# A nanobody against a Campylobacter SAM-dependent methyltransferase

Target, a SAM-dependent methyltransferase from Campylobacter: MNKKDIWENIYKERSRCILYPSENFVGFFYRTFIKEKKENISILELGCGWGNNLNFLRQEGYNPTGIDFSQEAVDYLKKQNYDVHCNNISQIDVNKYQSKFDLIYACGVLECNNIPDIEKTLLFCYKALKENGKIYILSTNNDFYDKDLVPTPITKELFLSIIKKYDINFKNIQIDYLTKTLYNQEKTIKLIEITCSK

Starting nanobody, numbered sequentially along its chain: QVQLVESGGGLVQPGGSLRLSCVASGFTVSFLVSNWFRQAPGKEREFVAGVLSGSGDTYYADSVKGRFTVSRDDAKNTVYLQMNSLKPEDTGVYYCKRYSVSLGKSLWGQGTQVTVSS

Every structure and binding effect described here was computed rather than measured.

## The binding loops and the target's Tyr20 to Val26 stretch

The first variant, p.Leu52Phe + p.Gly54Asn + p.Tyr99Ile, was expected to be a much weaker binder than the starting design, which remained the reference (the best design so far). In CDR2, Leu52 had rested against target Glu23 and Val26, and the Gly54 backbone had hydrogen-bonded to Glu23. In CDR3, Tyr99 had bonded to target Asn55, which an isoleucine side chain cannot do. The variant could not be placed reliably, leaving the cause uncertain.

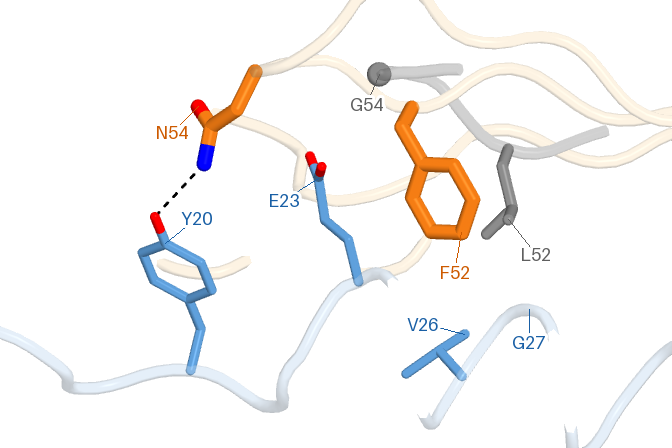
The p.Leu52Phe + p.Gly54Asn sites, with old side chains gray, new ones orange, and target Tyr20, Glu23, Val26 and Gly27 blue. Throughout, dashed lines are the polar contacts of just the one model drawn; a bond that most other predictions lack is treated as absent in the text.

Next, p.Asn35Gly + p.Ser53Arg + p.Val101Thr was predicted to be beneficial and became the reference. Glycine in CDR1 gave up a hydrogen bond and packing with target Tyr30. Position 53 still only grazed target Glu23, and threonine, shaped like valine, stayed against target Tyr20. The benefit may have been indirect: binder Phe37 and Lys105 now met target Ile34 and Gln59, respectively, and binder Glu44 formed a salt bridge with target Lys37.

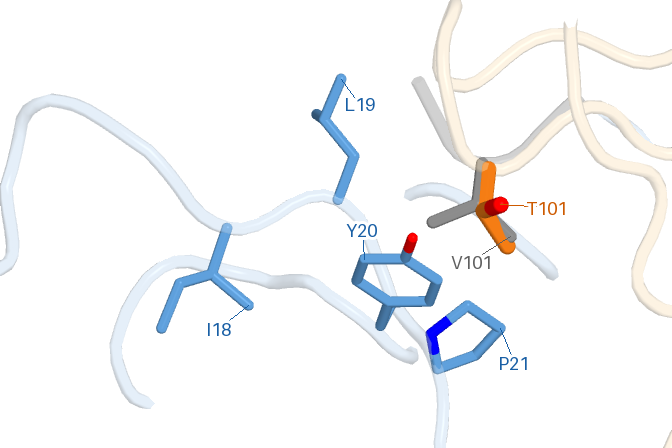
The p.Val101Thr site beside target Ile18, Leu19, Tyr20 and Pro21.

The variant p.Ser30Gly + p.Leu32Asp + p.Ser106Asp came out far behind in the prediction, with no dependable binding geometry. Leu32 in CDR1 had lain against target Pro21, Glu23 and Val26, while Ser106 in CDR3 had hydrogen-bonded to target Gln59 and Glu60. Each aspartate would put negative charge beside a glutamate, so repulsion was a plausible cause.

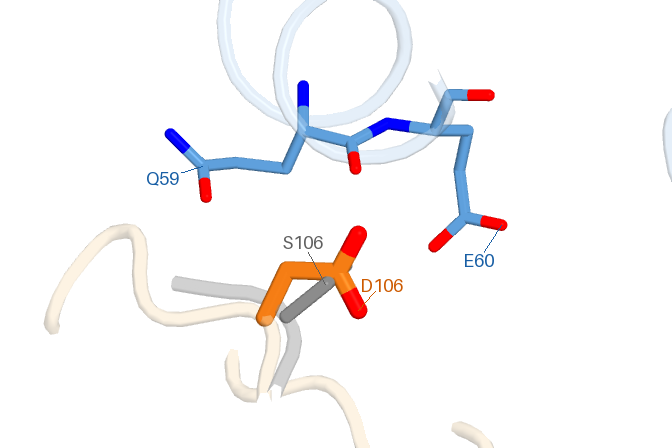
The p.Ser106Asp site, overlaid on the reference pose, near target Gln59 and Glu60.

## CDR2 and the helix from Glu23 to Arg31

The combination p.Leu52Arg + p.Tyr59Ile + p.Tyr99His was computed to be highly unfavorable and gave no trustworthy complex. Leu52 had touched target Glu23 and Gly27, and Tyr59 had covered target Gly27, Tyr30 and Arg31. Tyr99 had nestled among target Pro21, Phe56 and Gln59 while bonding to Asn55 and the Leu19 backbone, a span perhaps too long for histidine.

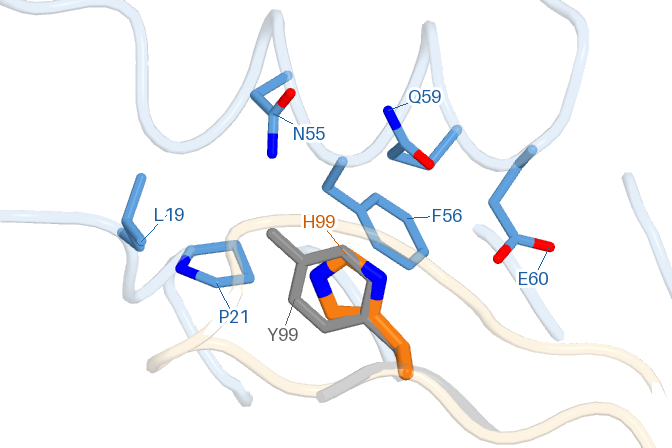
The p.Tyr99His site, overlaid on the reference pose, with target Leu19, Pro21, Asn55 and Phe56.

With p.Leu52Phe + p.Tyr59Asn + p.Lys105Thr, the nanobody was expected to be a far weaker binder. It shifted, taking Phe52 to target Tyr30 and Arg31 and Asn59 to target Ile34 and Lys35, while Thr105 hydrogen-bonded to target Gln59. Framework Phe37 and Phe47 left target Ile34 and Tyr30, respectively, and new salt bridges apparently did not compensate.

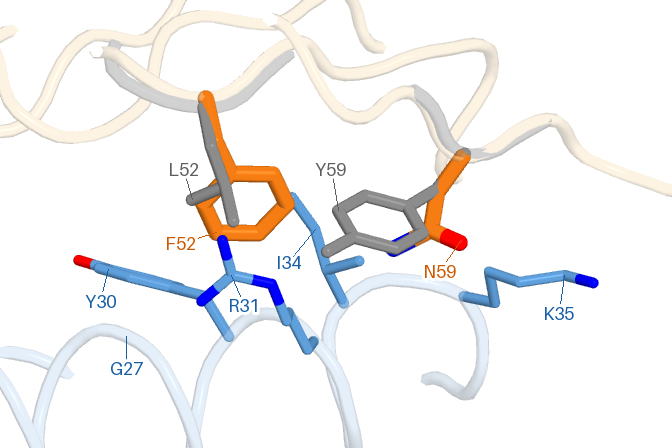
The p.Tyr59Asn + p.Leu52Phe sites near target Tyr30, Arg31, Ile34 and Lys35, with the old binder overlaid on the new pose.

Severe damage was predicted for p.Leu32Arg + p.Arg53Gly + p.Ser55Ala, which had no reliable placement. Arg53 had only brushed target Glu23, and Ser55 had bonded to it through the backbone. Arginine at 32 might complement that glutamate, but its charge probably suited the nonpolar target Pro21 and Val26 poorly.

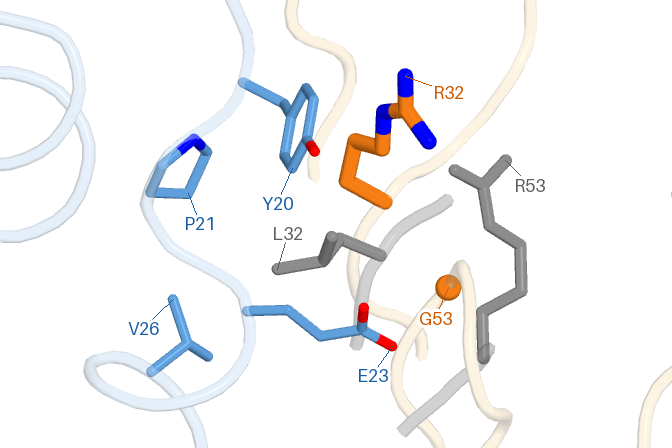
The p.Leu32Arg + p.Arg53Gly sites with target Tyr20, Pro21, Glu23 and Val26.

## CDR3 between Tyr20 and the Asn55 to Glu60 helix

The variant p.Leu52Asn + p.Thr101Ser + p.Ser106Tyr was predicted to be strongly deleterious, and its contacts could not be established. It made position 52 polar, removed a methyl group beside target Tyr20, and put a large ring where serine had bonded to target Gln59 and Glu60. Any of these could have contributed.

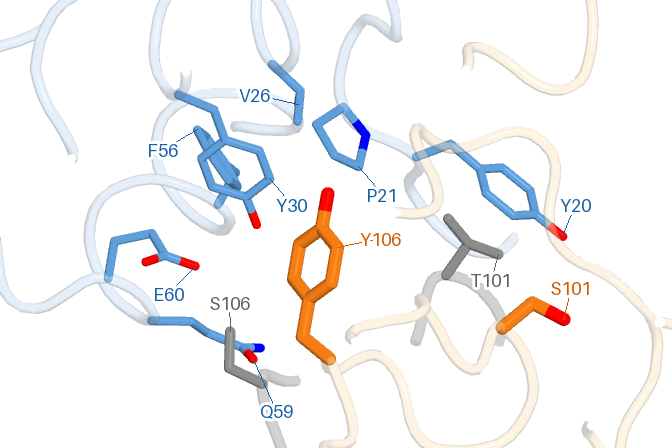
The p.Ser106Tyr + p.Thr101Ser sites with target Tyr20, Phe56, Gln59 and Glu60.

In the prediction, p.Ser30Asn + p.Gly54His + p.Ser106Tyr came out far behind, without a credible pose. Ser30 had lacked a steady partner, so suspicion fell on the added bulk at 54, beside target Glu23, and at 106, beside target Gln59 and Glu60.

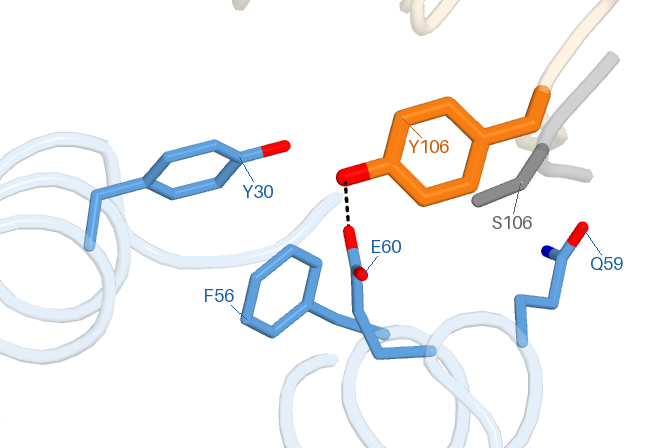
The p.Ser106Tyr site among target Tyr30, Phe56, Gln59 and Glu60.

The set p.Ser30Met + p.Tyr99Trp + p.Ser102Thr was computed to be very unfavorable. Met30 and Thr102 made little or no contact. Trp99 still lay against target Pro21 and Phe56 but lost the Gln59 contact and the hydrogen bonds to Leu19 and Asn55. This suggested that an aromatic ring was not enough, and that tyrosine's shape and hydroxyl mattered.

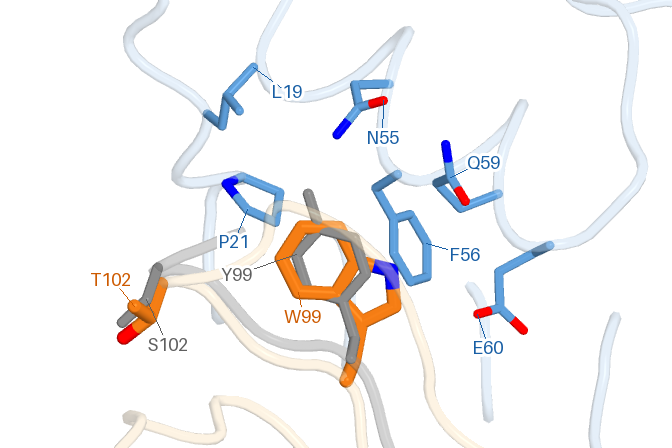
The p.Tyr99Trp + p.Ser102Thr sites with target Leu19, Pro21, Asn55 and Phe56.

A nanobody carrying p.Leu52Ile + p.Arg53Ser + p.Thr101Ser was expected to be a much weaker binder. Ser101 stayed on target Tyr20, but Ile52 left target Glu23 and Gly27 and merely skimmed Val26. Ser53 had no steady contact, and Gly54 lost its bond to target Glu23. Isoleucine branches closer to the backbone than leucine, which may have unsettled CDR2.

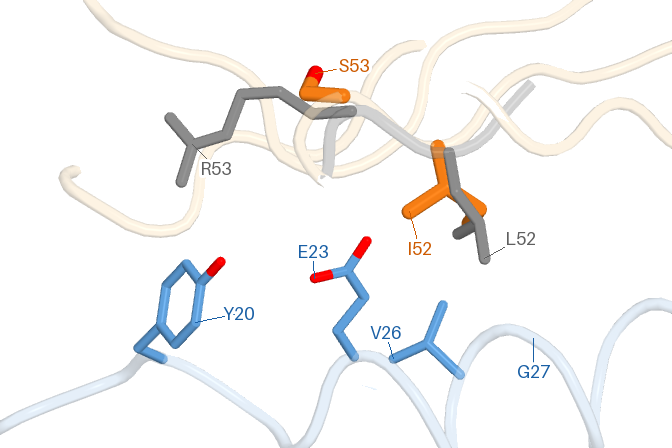
The p.Leu52Ile + p.Arg53Ser sites near target Tyr20, Glu23, Val26 and Gly27.

The mutations p.Ser55Arg + p.Thr101Phe + p.Ser102Gln were together predicted to be highly damaging. Phe101 kept the contact with target Tyr20, and Gln102 lost a faint one with target Leu19. Arg55 lacked serine's backbone bond to target Glu23, and Leu52 came off target Gly27, again suggesting a loosened CDR2.

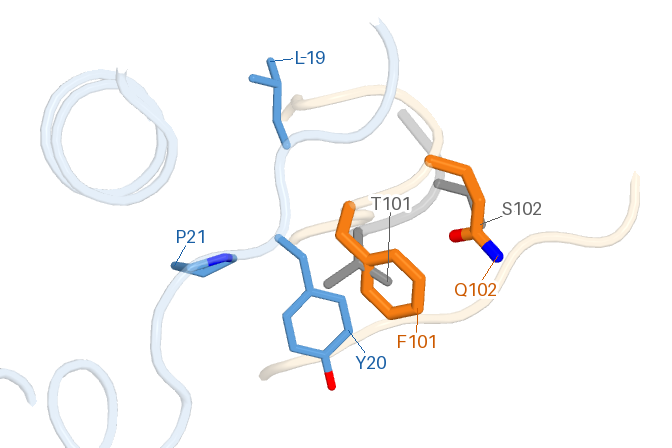
The p.Thr101Phe + p.Ser102Gln sites beside target Leu19, Tyr20 and Pro21.

For p.Thr101His + p.Lys105Asn + p.Ser106Ile, the computed effect was strongly unfavorable. His101 remained on target Tyr20, while Asn105 scarcely reached target Gln59. Ile106 kept its backbone bond to Gln59 but, lacking a hydroxyl, lost the side-chain bonds to target Gln59 and Glu60. Framework salt bridges to target Lys35 and Lys37 also disappeared, so the cost may have been shared.

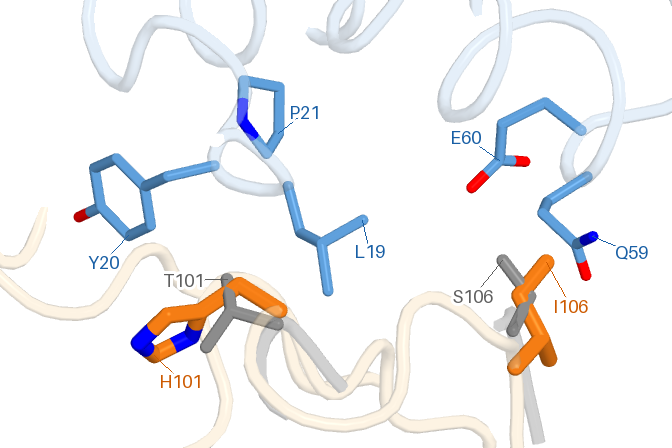
The p.Ser106Ile + p.Thr101His sites with target Tyr20, Gln59 and Glu60.

## The surface around Val26, Tyr30 and Arg31

The variant p.Val33Ile + p.Leu52Tyr + p.Tyr59Lys came out far behind in the prediction. Ile33 in CDR1 additionally reached target Phe56, Tyr52 bonded to the target backbone at Glu23, and Lys59 did so at Tyr30, Arg31 and Ile34. However, the nanobody shifted, separating its Phe37 from target Ile34 and its Glu44 from target Lys37. Those losses may have outweighed the new bonds.

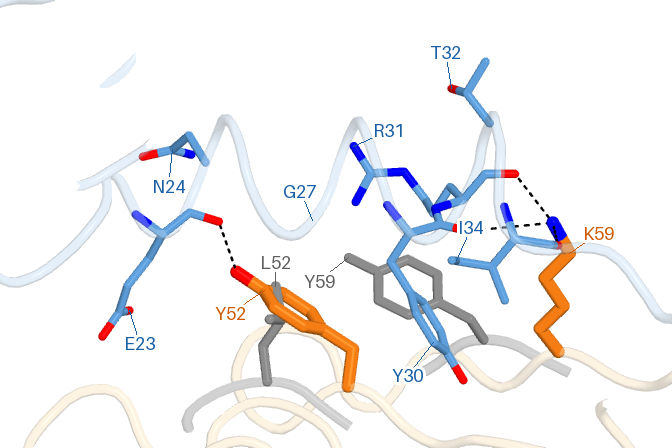
The p.Tyr59Lys + p.Leu52Tyr sites along target Glu23, Gly27, Tyr30, Arg31 and Ile34.

Next, p.Leu32Phe + p.Val33Ile + p.Leu103Ala was predicted to be severely deleterious, with no convincing docked arrangement. Leu103 had hardly touched target Leu19. Leu32 and Val33 had both rested on target Val26, so enlarging them together may have crowded that surface even though both stayed hydrophobic.

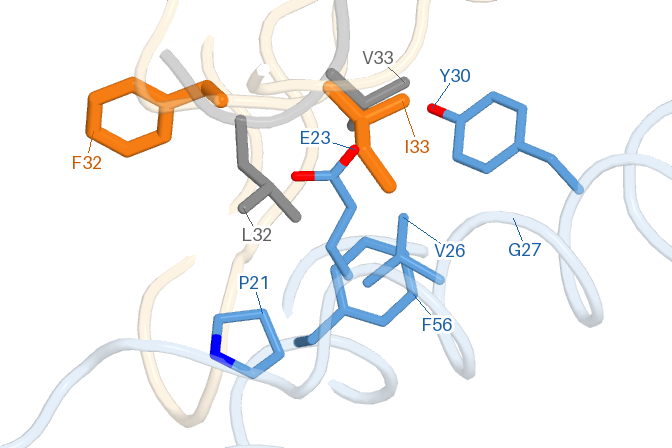
The p.Val33Ile + p.Leu32Phe sites, overlaid on the reference pose, with target Pro21, Val26, Tyr30 and Phe56.

Introducing p.Arg53Ser + p.Asp57Ser + p.Thr101Ser was expected to give a far weaker binder. The nanobody sat differently altogether: Ser53 had no steady partner, the previously free position 57 met target Gln59, and Ser101 left target Tyr20 to graze Arg31. The earlier contacts did not explain this rearrangement.

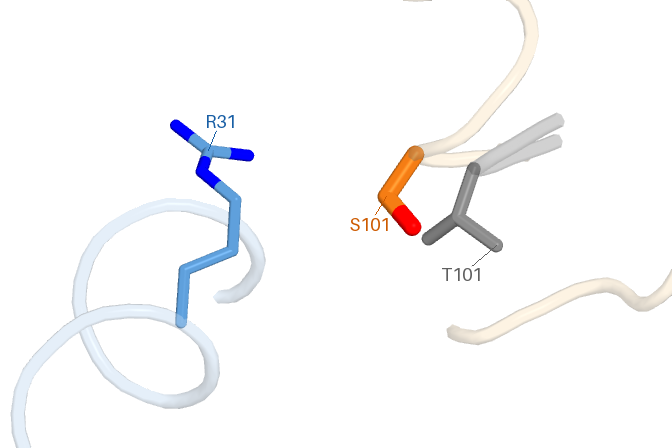
The p.Thr101Ser site near target Arg31, with the old binder overlaid on the new pose.

The combination p.Ser30Gln + p.Arg53Gln + p.Tyr59Ile was predicted to be advantageous and became the reference. Gln30 made no steady contact, and Gln53 still only brushed target Glu23. Ile59 gave up target Gly27 but stayed against Tyr30 and Arg31, suggesting that a smaller hydrophobic group sufficed. Binder Ser55 added a side-chain hydrogen bond to target Glu23. No single mutation could be credited, but the earlier loss involving p.Tyr59Ile now seemed more attributable to its companions at 52 and 99.

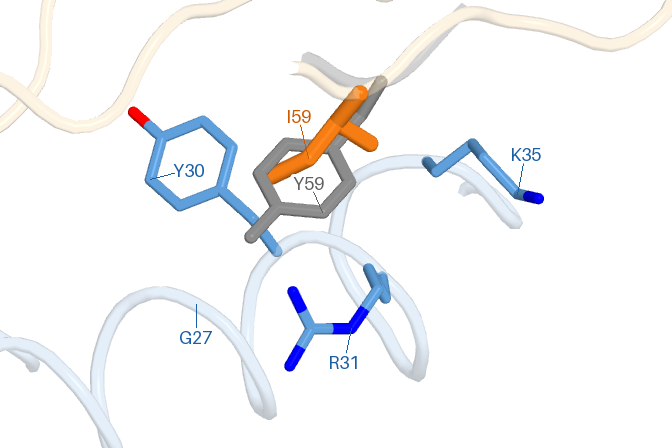
The p.Tyr59Ile site with target Gly27, Tyr30, Arg31 and Lys35.

## The CDR3 backbone beside Asn55

Against this reference, p.Lys97Arg + p.Ser102Leu + p.Gly104Phe was computed to be unfavorable. Arg97 kept the salt bridge to target Glu60 and added a bond to the Gln59 backbone. Leu102 stayed free, and Phe104 preserved the backbone bond to target Asn55. The cost may have been indirect, since binder Tyr99 lost its bond to target Leu19.

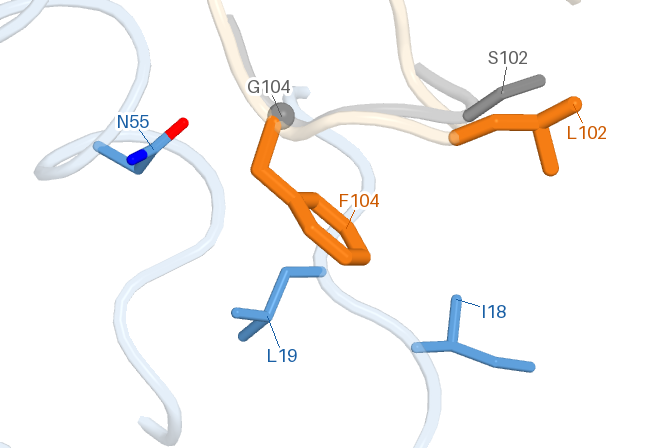
The p.Gly104Phe + p.Ser102Leu sites near target Ile18, Leu19 and Asn55.

The variant p.Leu32His + p.Ser102Phe + p.Gly104Ser was predicted to be very damaging and could not be positioned with confidence. Ser102 had been free, and Gly104 had bonded to target Asn55. Leu32 had fitted against target Tyr20, Pro21, Glu23 and Val26, a largely nonpolar patch that probably suited histidine less well.

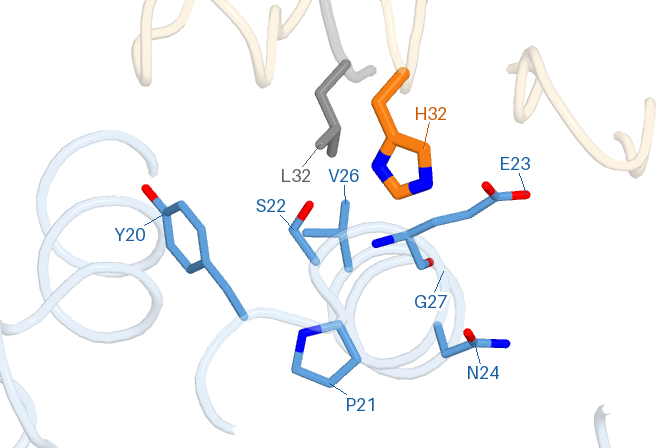
The p.Leu32His site among target Tyr20, Pro21, Glu23 and Val26.

## The interface as a whole

The best design carried p.Ser30Gln + p.Asn35Gly + p.Ser53Gln + p.Tyr59Ile + p.Val101Thr. It had a confidently modelled interface and was expected to be a much stronger binder than the start.

Its sequence: QVQLVESGGGLVQPGGSLRLSCVASGFTVQFLVSGWFRQAPGKEREFVAGVLQGSGDTIYADSVKGRFTVSRDDAKNTVYLQMNSLKPEDTGVYYCKRYSTSLGKSLWGQGTQVTVSS

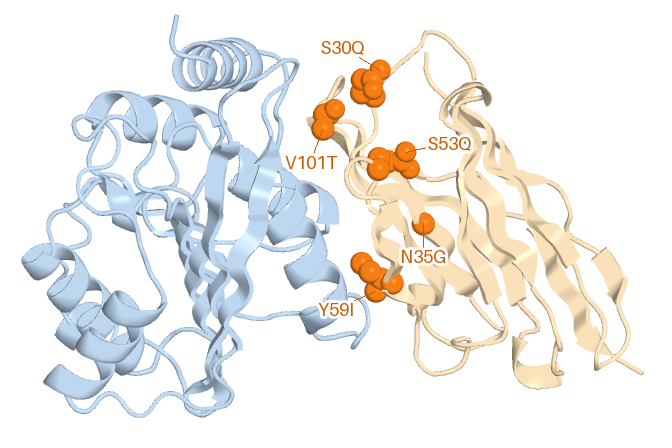
The whole final complex, with the target pale blue, the binder pale orange, and side chains that differ from the start as orange spheres.

Because mutations always came in groups, each position's preference remained an inference. The predictions favored leucine at binder 32, against target Pro21 and Val26, and at 52, against target Glu23 and Gly27. They favored tyrosine at 99, combining packing with hydrogen bonds, and serine at 106, bonding to target Gln59 and Glu60. Small residues suited 54, 55 and 104, whose backbones bonded to target Glu23 or Asn55. Isoleucine suited 59, against target Tyr30 and Arg31, and threonine suited 101, against target Tyr20.

The favored pose also kept framework Phe37 and Phe47 on target Ile34, with salt bridges from binder Glu44 to target Lys37 and from binder Lys97 to target Glu60. The predictions argued against charge or rings at 32 and 52, replacing Tyr99, bulk or acidity at 106, and new polar contacts gained at the expense of framework packing.